Nanobody design against a YlxP-like protein

The target is a YlxP-like protein from the Terrabacteria group.

Target sequence: MIVAVLRVELRLAGARSLKDKRRVVQSLLDRARREFRVAAAEVDRQDSWRRATLGFACVSAAADHASQILSRVTGLIERETRVELIDYAIEIL

Starting nanobody, numbered sequentially along the chain: EVQLVESGGGVVQPGGSLRLSCVASRITPDLDIVAWYRQTPGNQRDWLATITRKGVARYADSVKGRFTVSRDNAKNTVYLQMNSLRPEDTALYYCRDLIYGYWGQGTLVTVSS

Every structure and binding outcome here is a computed prediction, not a measurement.

1. Does I51F in CDR2 make the nanobody a weaker binder than the template (the best design so far, initially the starting one)? Prediction: Yes, much weaker. The binder's Ile51 only grazes the target's Tyr88, yet the phenylalanine design has no reliable bound pose. So slight a contact does not explain the loss; the ring may disturb the nanobody's own packing.

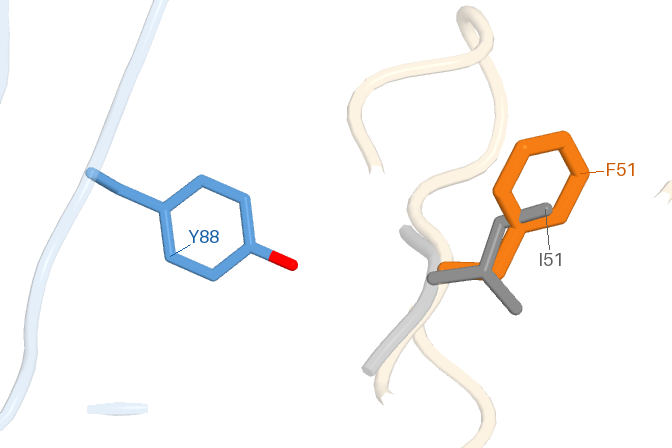
I51F beside the target's Tyr88, with the old side chain gray, the new one orange and target residues blue. The close-ups each come from a single predicted structure, whose polar contacts are dashed; the text follows the consensus of the predictions, so the two can differ.

2. Does the design with I33M, T52I and V56S bind more tightly than the template? Prediction: No; binding is far weaker. In the template, CDR1's Ile33 rests on the target's Ser71 and Thr74, while in CDR2 Thr52 hydrogen-bonds to the target's Glu78 and Val56 lies against its Tyr88. No convincing complex emerges. Losing the threonine hydroxyl or the valine's nonpolar surface could be responsible.

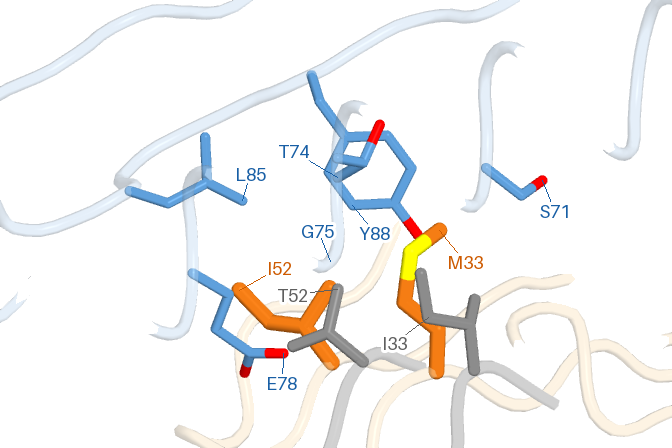
T52I and I33M near the target's Ser71, Thr74, Glu78 and Tyr88.

3. What happens to binding when the nanobody carries D32Y, R96K and Y100I? Prediction: It probably deteriorates sharply. The binder's Asp32 and Tyr100 are peripheral, but Arg96 in CDR3 forms a salt bridge with the target's Asp64. Lysine keeps the charge with less reach, although without a dependable pose no single mutation can be blamed.

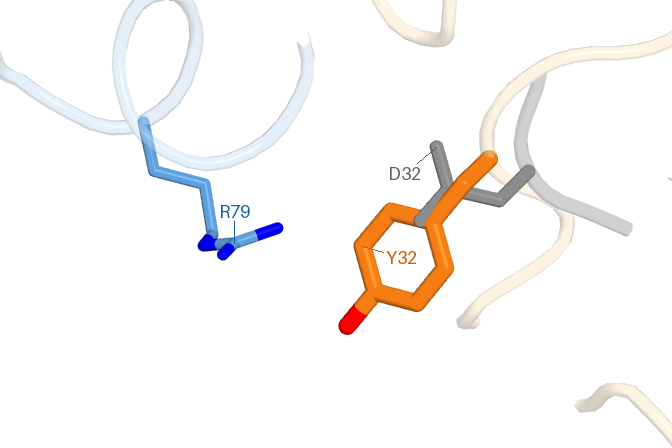
D32Y, laid onto the template's pose, near the target's Arg79.

4. Relative to the template, would I33M alone be expected to raise or lower binding? Prediction: Raise it considerably, most likely. Methionine keeps isoleucine's contacts with the target's helical Ser71 and Thr74 and also reaches Tyr88 on a strand, while the binder's Val56 gains a backbone hydrogen bond to that tyrosine. A longer, flexible side chain seems suited to spanning helix and strand. This design becomes the template.

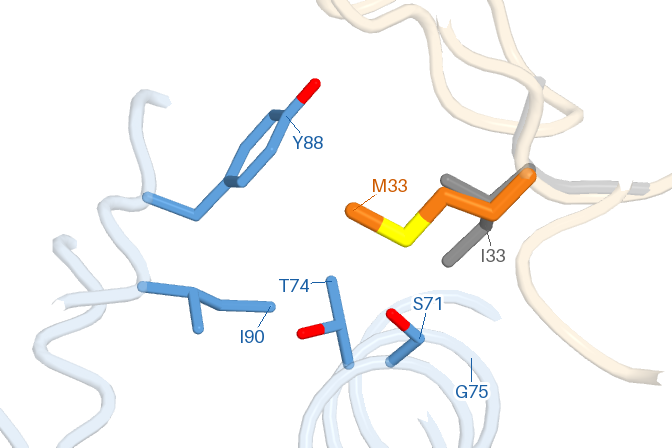
I33M among the target's Ser71, Thr74 and Tyr88.

5. Do V56I, R58S and G101S make this a weaker binder? Prediction: Not weaker, just about equivalent. Ile56 preserves valine's contacts with the target's Tyr88. Ser58, also in CDR2, still bonds to the Tyr88 backbone but gives up arginine's salt bridge to the target's Asp87. The binder's Arg96 gains hydrogen bonds and its Arg53 loses one, so the changes may cancel. The template stays.

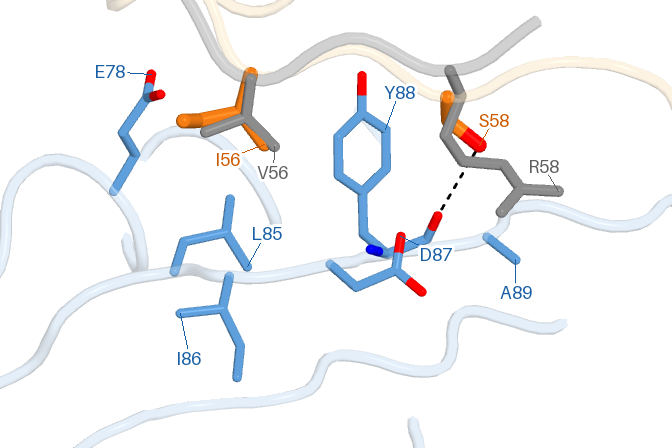
V56I and R58S along the target's Leu85 to Ala89.

6. Does the V56W design bind more tightly than the template? Prediction: No; binding is much weaker. The binder's Val56 sits against the target's Tyr88 and bonds to it through the backbone. Tryptophan yields no credible pose, suggesting that its double ring is hard to accommodate beside this strand.

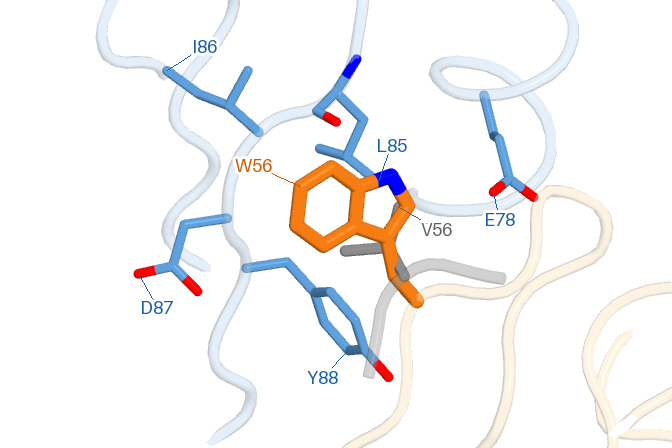
V56W near the target's Glu78 and Leu85 to Tyr88.

7. What happens to binding with R58S, Y100N and G101S? Prediction: It probably improves. Ser58 again holds the target's Tyr88 without the Asp87 salt bridge, and the binder's Arg96 gains hydrogen bonds to the target's Ser67 and Asp64 backbone. Asn100 and Ser101 in CDR3 only brush the target. Design 5 shared both serines, so adding Asn100 or keeping Val56 presumably makes the difference. All three mutations enter the template.

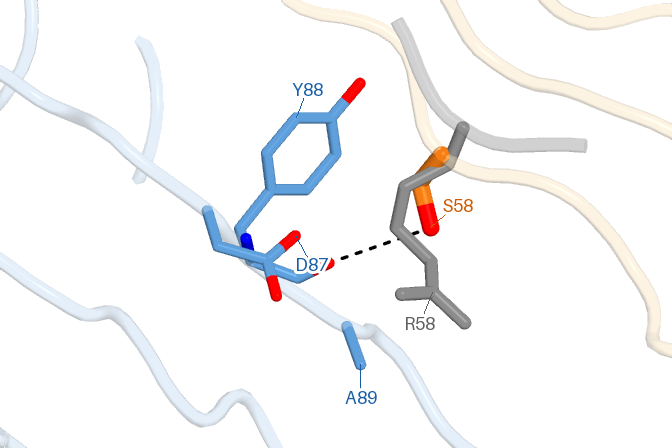
R58S beside the target's Asp87, Tyr88 and Ala89.

8. Would K54F be expected to raise or lower binding? Prediction: Lower it greatly, most likely. Lys54 in CDR2 lies against the target's Glu78, hydrogen-bonding through both its backbone and its side chain. Phenylalanine offers neither a side-chain donor nor a positive charge near this acid, which may be why no trustworthy pose is found.

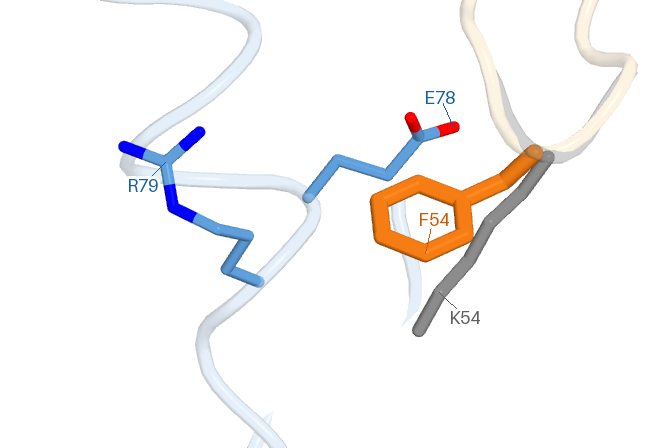
K54F, laid onto the template's pose, near the target's Glu78 and Arg79.

9. Do M33V and N100Y weaken the binder? Prediction: Yes, severely. No bound arrangement is modelled with confidence. Tyrosine at binder position 100 was tolerated in earlier templates, so suspicion falls on Val33, which is probably too short to reproduce methionine's reach from the target's Ser71 and Thr74 to Tyr88.

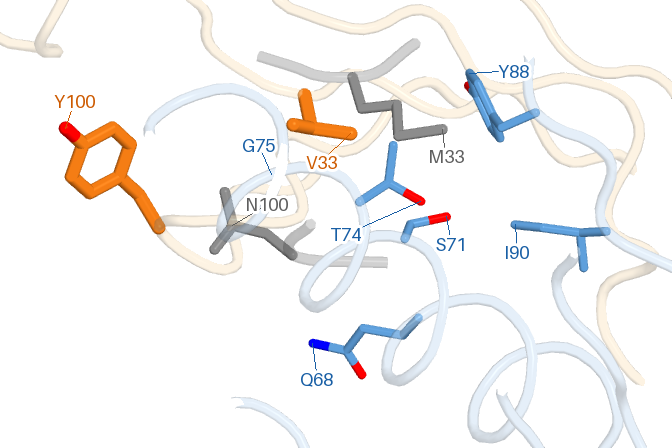
M33V and N100Y with the target's Gln68, Ser71, Thr74 and Tyr88.

10. Does the design with K54V, S58H and S101V bind more tightly than the template? Prediction: No; it binds far more weakly. Valine cannot make Lys54's side-chain bond to the target's Glu78 backbone, and histidine puts a ring where Ser58 meets the target's Tyr88. The pose is uncertain and the cause unresolved, though design 8 also suffered on losing the lysine.

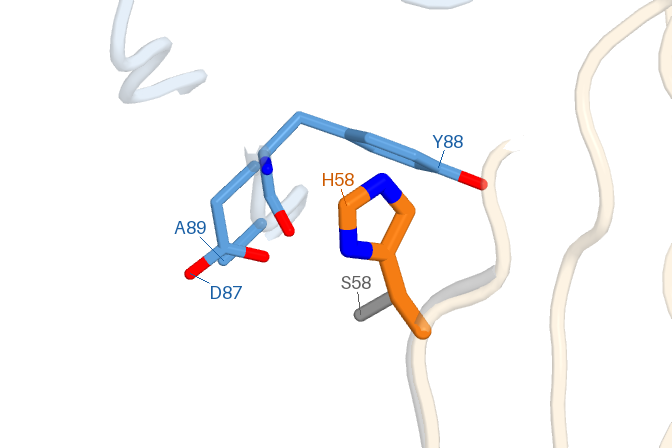
S58H, laid onto the template's pose, beside the target's Asp87, Tyr88 and Ala89.

11. What happens to binding with R53G, K54L and V56F? Prediction: It probably falls steeply. The binder's Arg53 and Lys54 both bond to the target's Glu78, and Val56 to its Tyr88. This design, which has no reliable pose, may loosen CDR2 with glycine while also removing the lysine and adding an aromatic ring at 56.

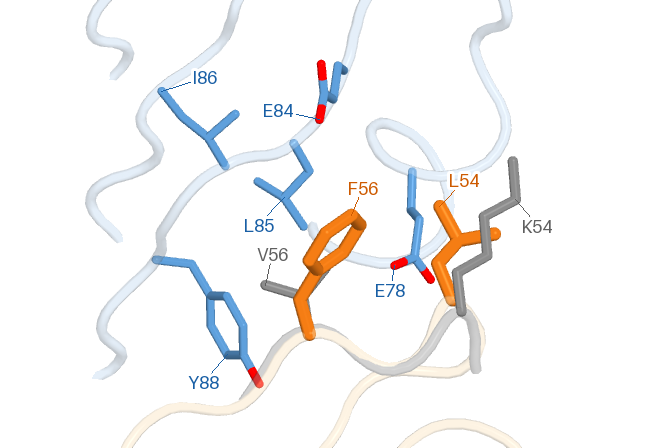
V56F and K54L, laid onto the template's pose, near the target's Glu78, Ile86 and Tyr88.

12. Would T50S and R53Y be expected to raise or lower binding? Prediction: Raise it, most likely. Ser50 in CDR2 keeps threonine's backbone bond to the target's Tyr88 and trades packing for a side-chain hydrogen bond, while the binder's Ile51 gains a backbone bond to Tyr88. Tyr53 retains arginine's backbone bond to the target's Glu78. The smaller serine may let the loop settle better, outweighing the loss of the binder's Arg96 salt bridge, but neither mutation is tested alone. Both join the template.

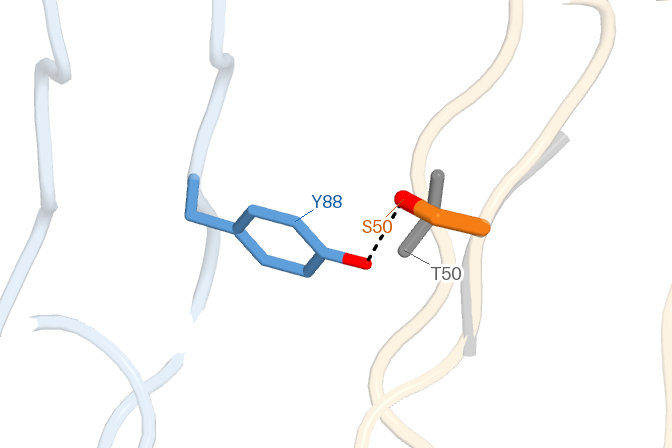
T50S beside the target's Tyr88.

13. Do T52Y and V56R make this a weaker binder? Prediction: Yes, much weaker. The binder's Thr52 nestles against the target's Glu78 and Tyr88, with Val56 also on Tyr88. Both replacements are far larger, so crowding could explain the absence of a convincing complex.

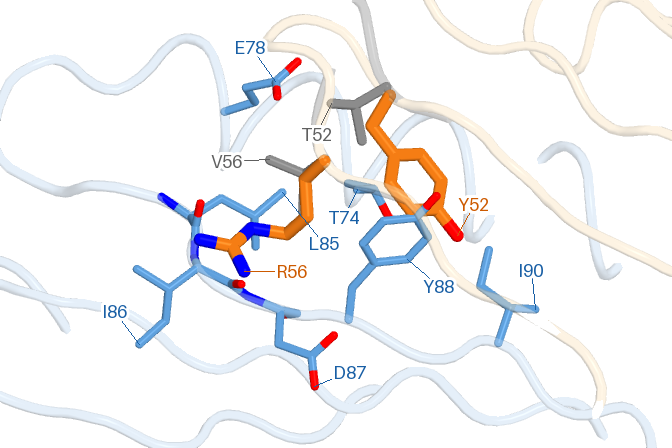
T52Y and V56R, laid onto the template's pose, near the target's Glu78, Ile86 and Tyr88.

14. Does the design with T52K and L98H bind more tightly than the template? Prediction: No; binding is far weaker. Lysine might seem a natural partner for the target's Glu78, but it may not fit where Thr52 does. Histidine also makes CDR3's contact with the target's Ser71 more polar. With no dependable pose, either could be at fault.

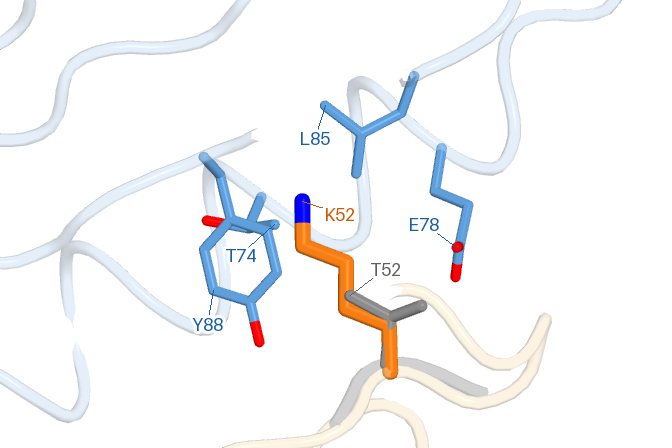
T52K, laid onto the template's pose, among the target's Thr74, Glu78, Leu85 and Tyr88.

15. What happens to binding with M33I and Y53R? Prediction: It probably deteriorates markedly. Ile33 touches the target's Ser71 and Tyr88 but loses Thr74, and Arg53 merely grazes Glu78, to which tyrosine's backbone bonded. The binder's Ile51 and Arg96 lose hydrogen bonds too. The result fits the advantage of methionine in design 4, though Arg53 may contribute.

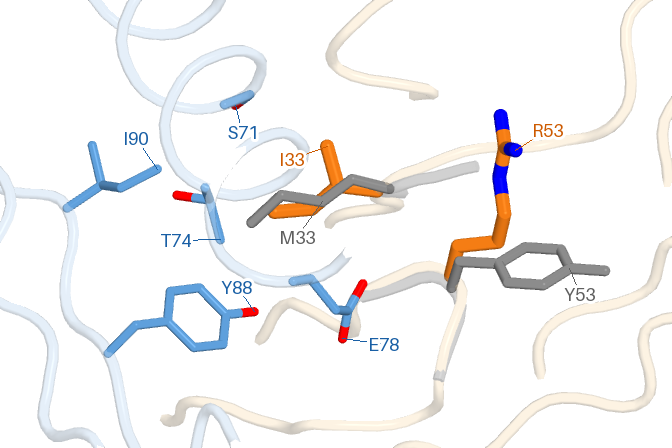
M33I and Y53R with the target's Ser71, Thr74, Glu78 and Tyr88.

16. Would R96M, L98Y and I99V in CDR3 be expected to raise or lower binding? Prediction: Lower it, most likely. Met96 still touches the target's Asp64 but cannot make arginine's hydrogen bonds to it and Ser67. Val99 keeps its backbone bonds yet no longer packs against the target's Arg72. Tyr98 spreads from the target's Ser71 to Ser67 and Ile90, but this and new bonds elsewhere apparently do not compensate.

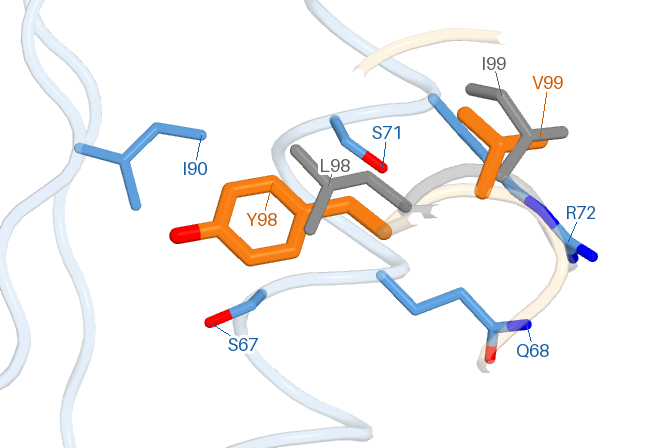
I99V and L98Y near the target's Ser67, Ser71, Arg72 and Ile90.

17. Does L98S make this a weaker binder? Prediction: Yes, far weaker. Ser98 still meets the target's Ser71 and gains backbone bonds to Gln68 and Arg72, and new salt bridges appear elsewhere. However, the binder's Ile51 loses its bond to the target's Tyr88, and Arg96 its bond to Ser67. Leucine's bulk may keep the nanobody seated in a way that extra polar contacts cannot.

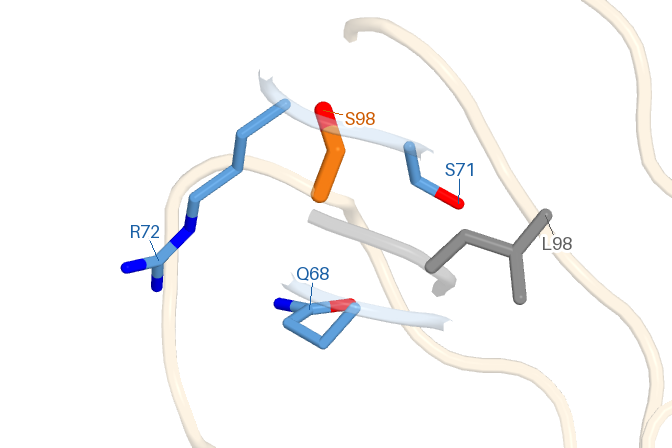
L98S beside the target's Gln68, Ser71 and Arg72.

18. Does the design with S50T, V56R and S58M bind more tightly than the template? Prediction: No; binding is much weaker. Arg56 adds a salt bridge to the target's Glu84 and bonds to its Leu85 and Ile86 backbone, while Met58 extends to its Ala89 and Ile90. Yet the hydrogen bonds from the binder's Ser50 and Ser58 side chains and Ile51 backbone to the target's Tyr88 disappear, and these seem to matter more.

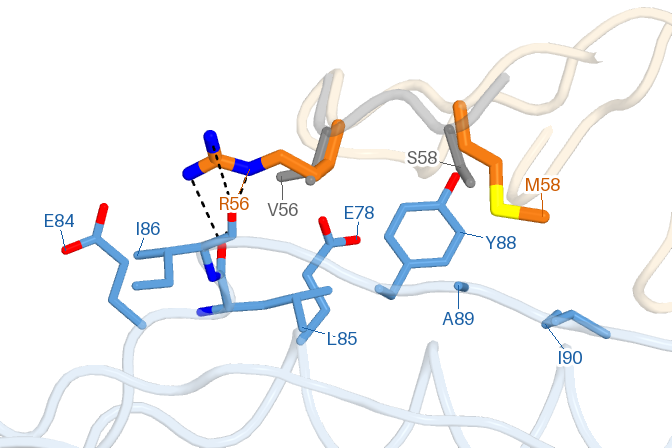
V56R and S58M along the target's Glu84, Ile86, Tyr88 and Ile90.

19. What happens to binding with T52E? Prediction: It probably drops sharply. The binder's Thr52 hydrogen-bonds to the target's Glu78, whereas glutamate would place one negative charge beside another, and no credible pose results. Designs with isoleucine, tyrosine or lysine here also fared badly, so a need for a small hydroxyl side chain may matter as much as charge.

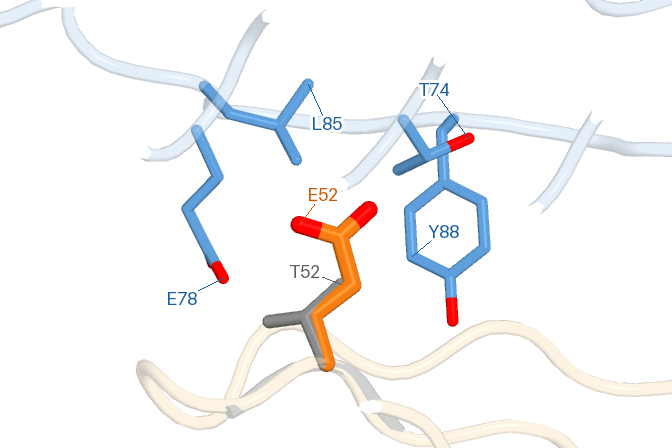
T52E, laid onto the template's pose, among the target's Thr74, Glu78, Leu85 and Tyr88.

The best design overall is design 12, which carries I33M, T50S, R53Y, R58S, Y100N and G101S. It has a confidently modelled interface and is predicted to bind far better than the starting nanobody.

Final sequence: EVQLVESGGGVVQPGGSLRLSCVASRITPDLDMVAWYRQTPGNQRDWLASITYKGVASYADSVKGRFTVSRDNAKNTVYLQMNSLRPEDTALYYCRDLINSYWGQGTLVTVSS

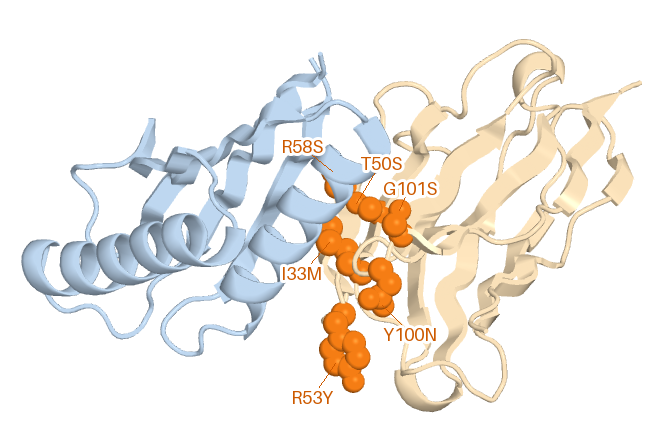
The final complex, with the target pale blue, the binder pale orange and side chains that differ from the start shown as orange spheres.

Against this target, the predictions favor a CDR2 that fits closely around the target's Tyr88 and Glu78. For Tyr88, that means compact binder residues: serine at 50 and 58 for hydrogen bonding, valine or perhaps isoleucine at 56, and Ile51 left in place. For Glu78, it means the small hydroxyl of Thr52, the charged donor of Lys54 and a backbone bond from position 53. Methionine at binder position 33, which links the target's helix to Tyr88, is the clearest single gain. In CDR3, the favored residues are Arg96, bonding to the target's Asp64 and Ser67, and the nonpolar Leu98 and Ile99 against the helix around Ser71.

The predictions disfavor aromatic rings at binder positions 51 and 56, bulky or charged residues at 52, nonpolar replacements for Lys54, shorter side chains at 33 and serine at 98. They also caution against trading the close fit at the target's Tyr88 for new salt bridges.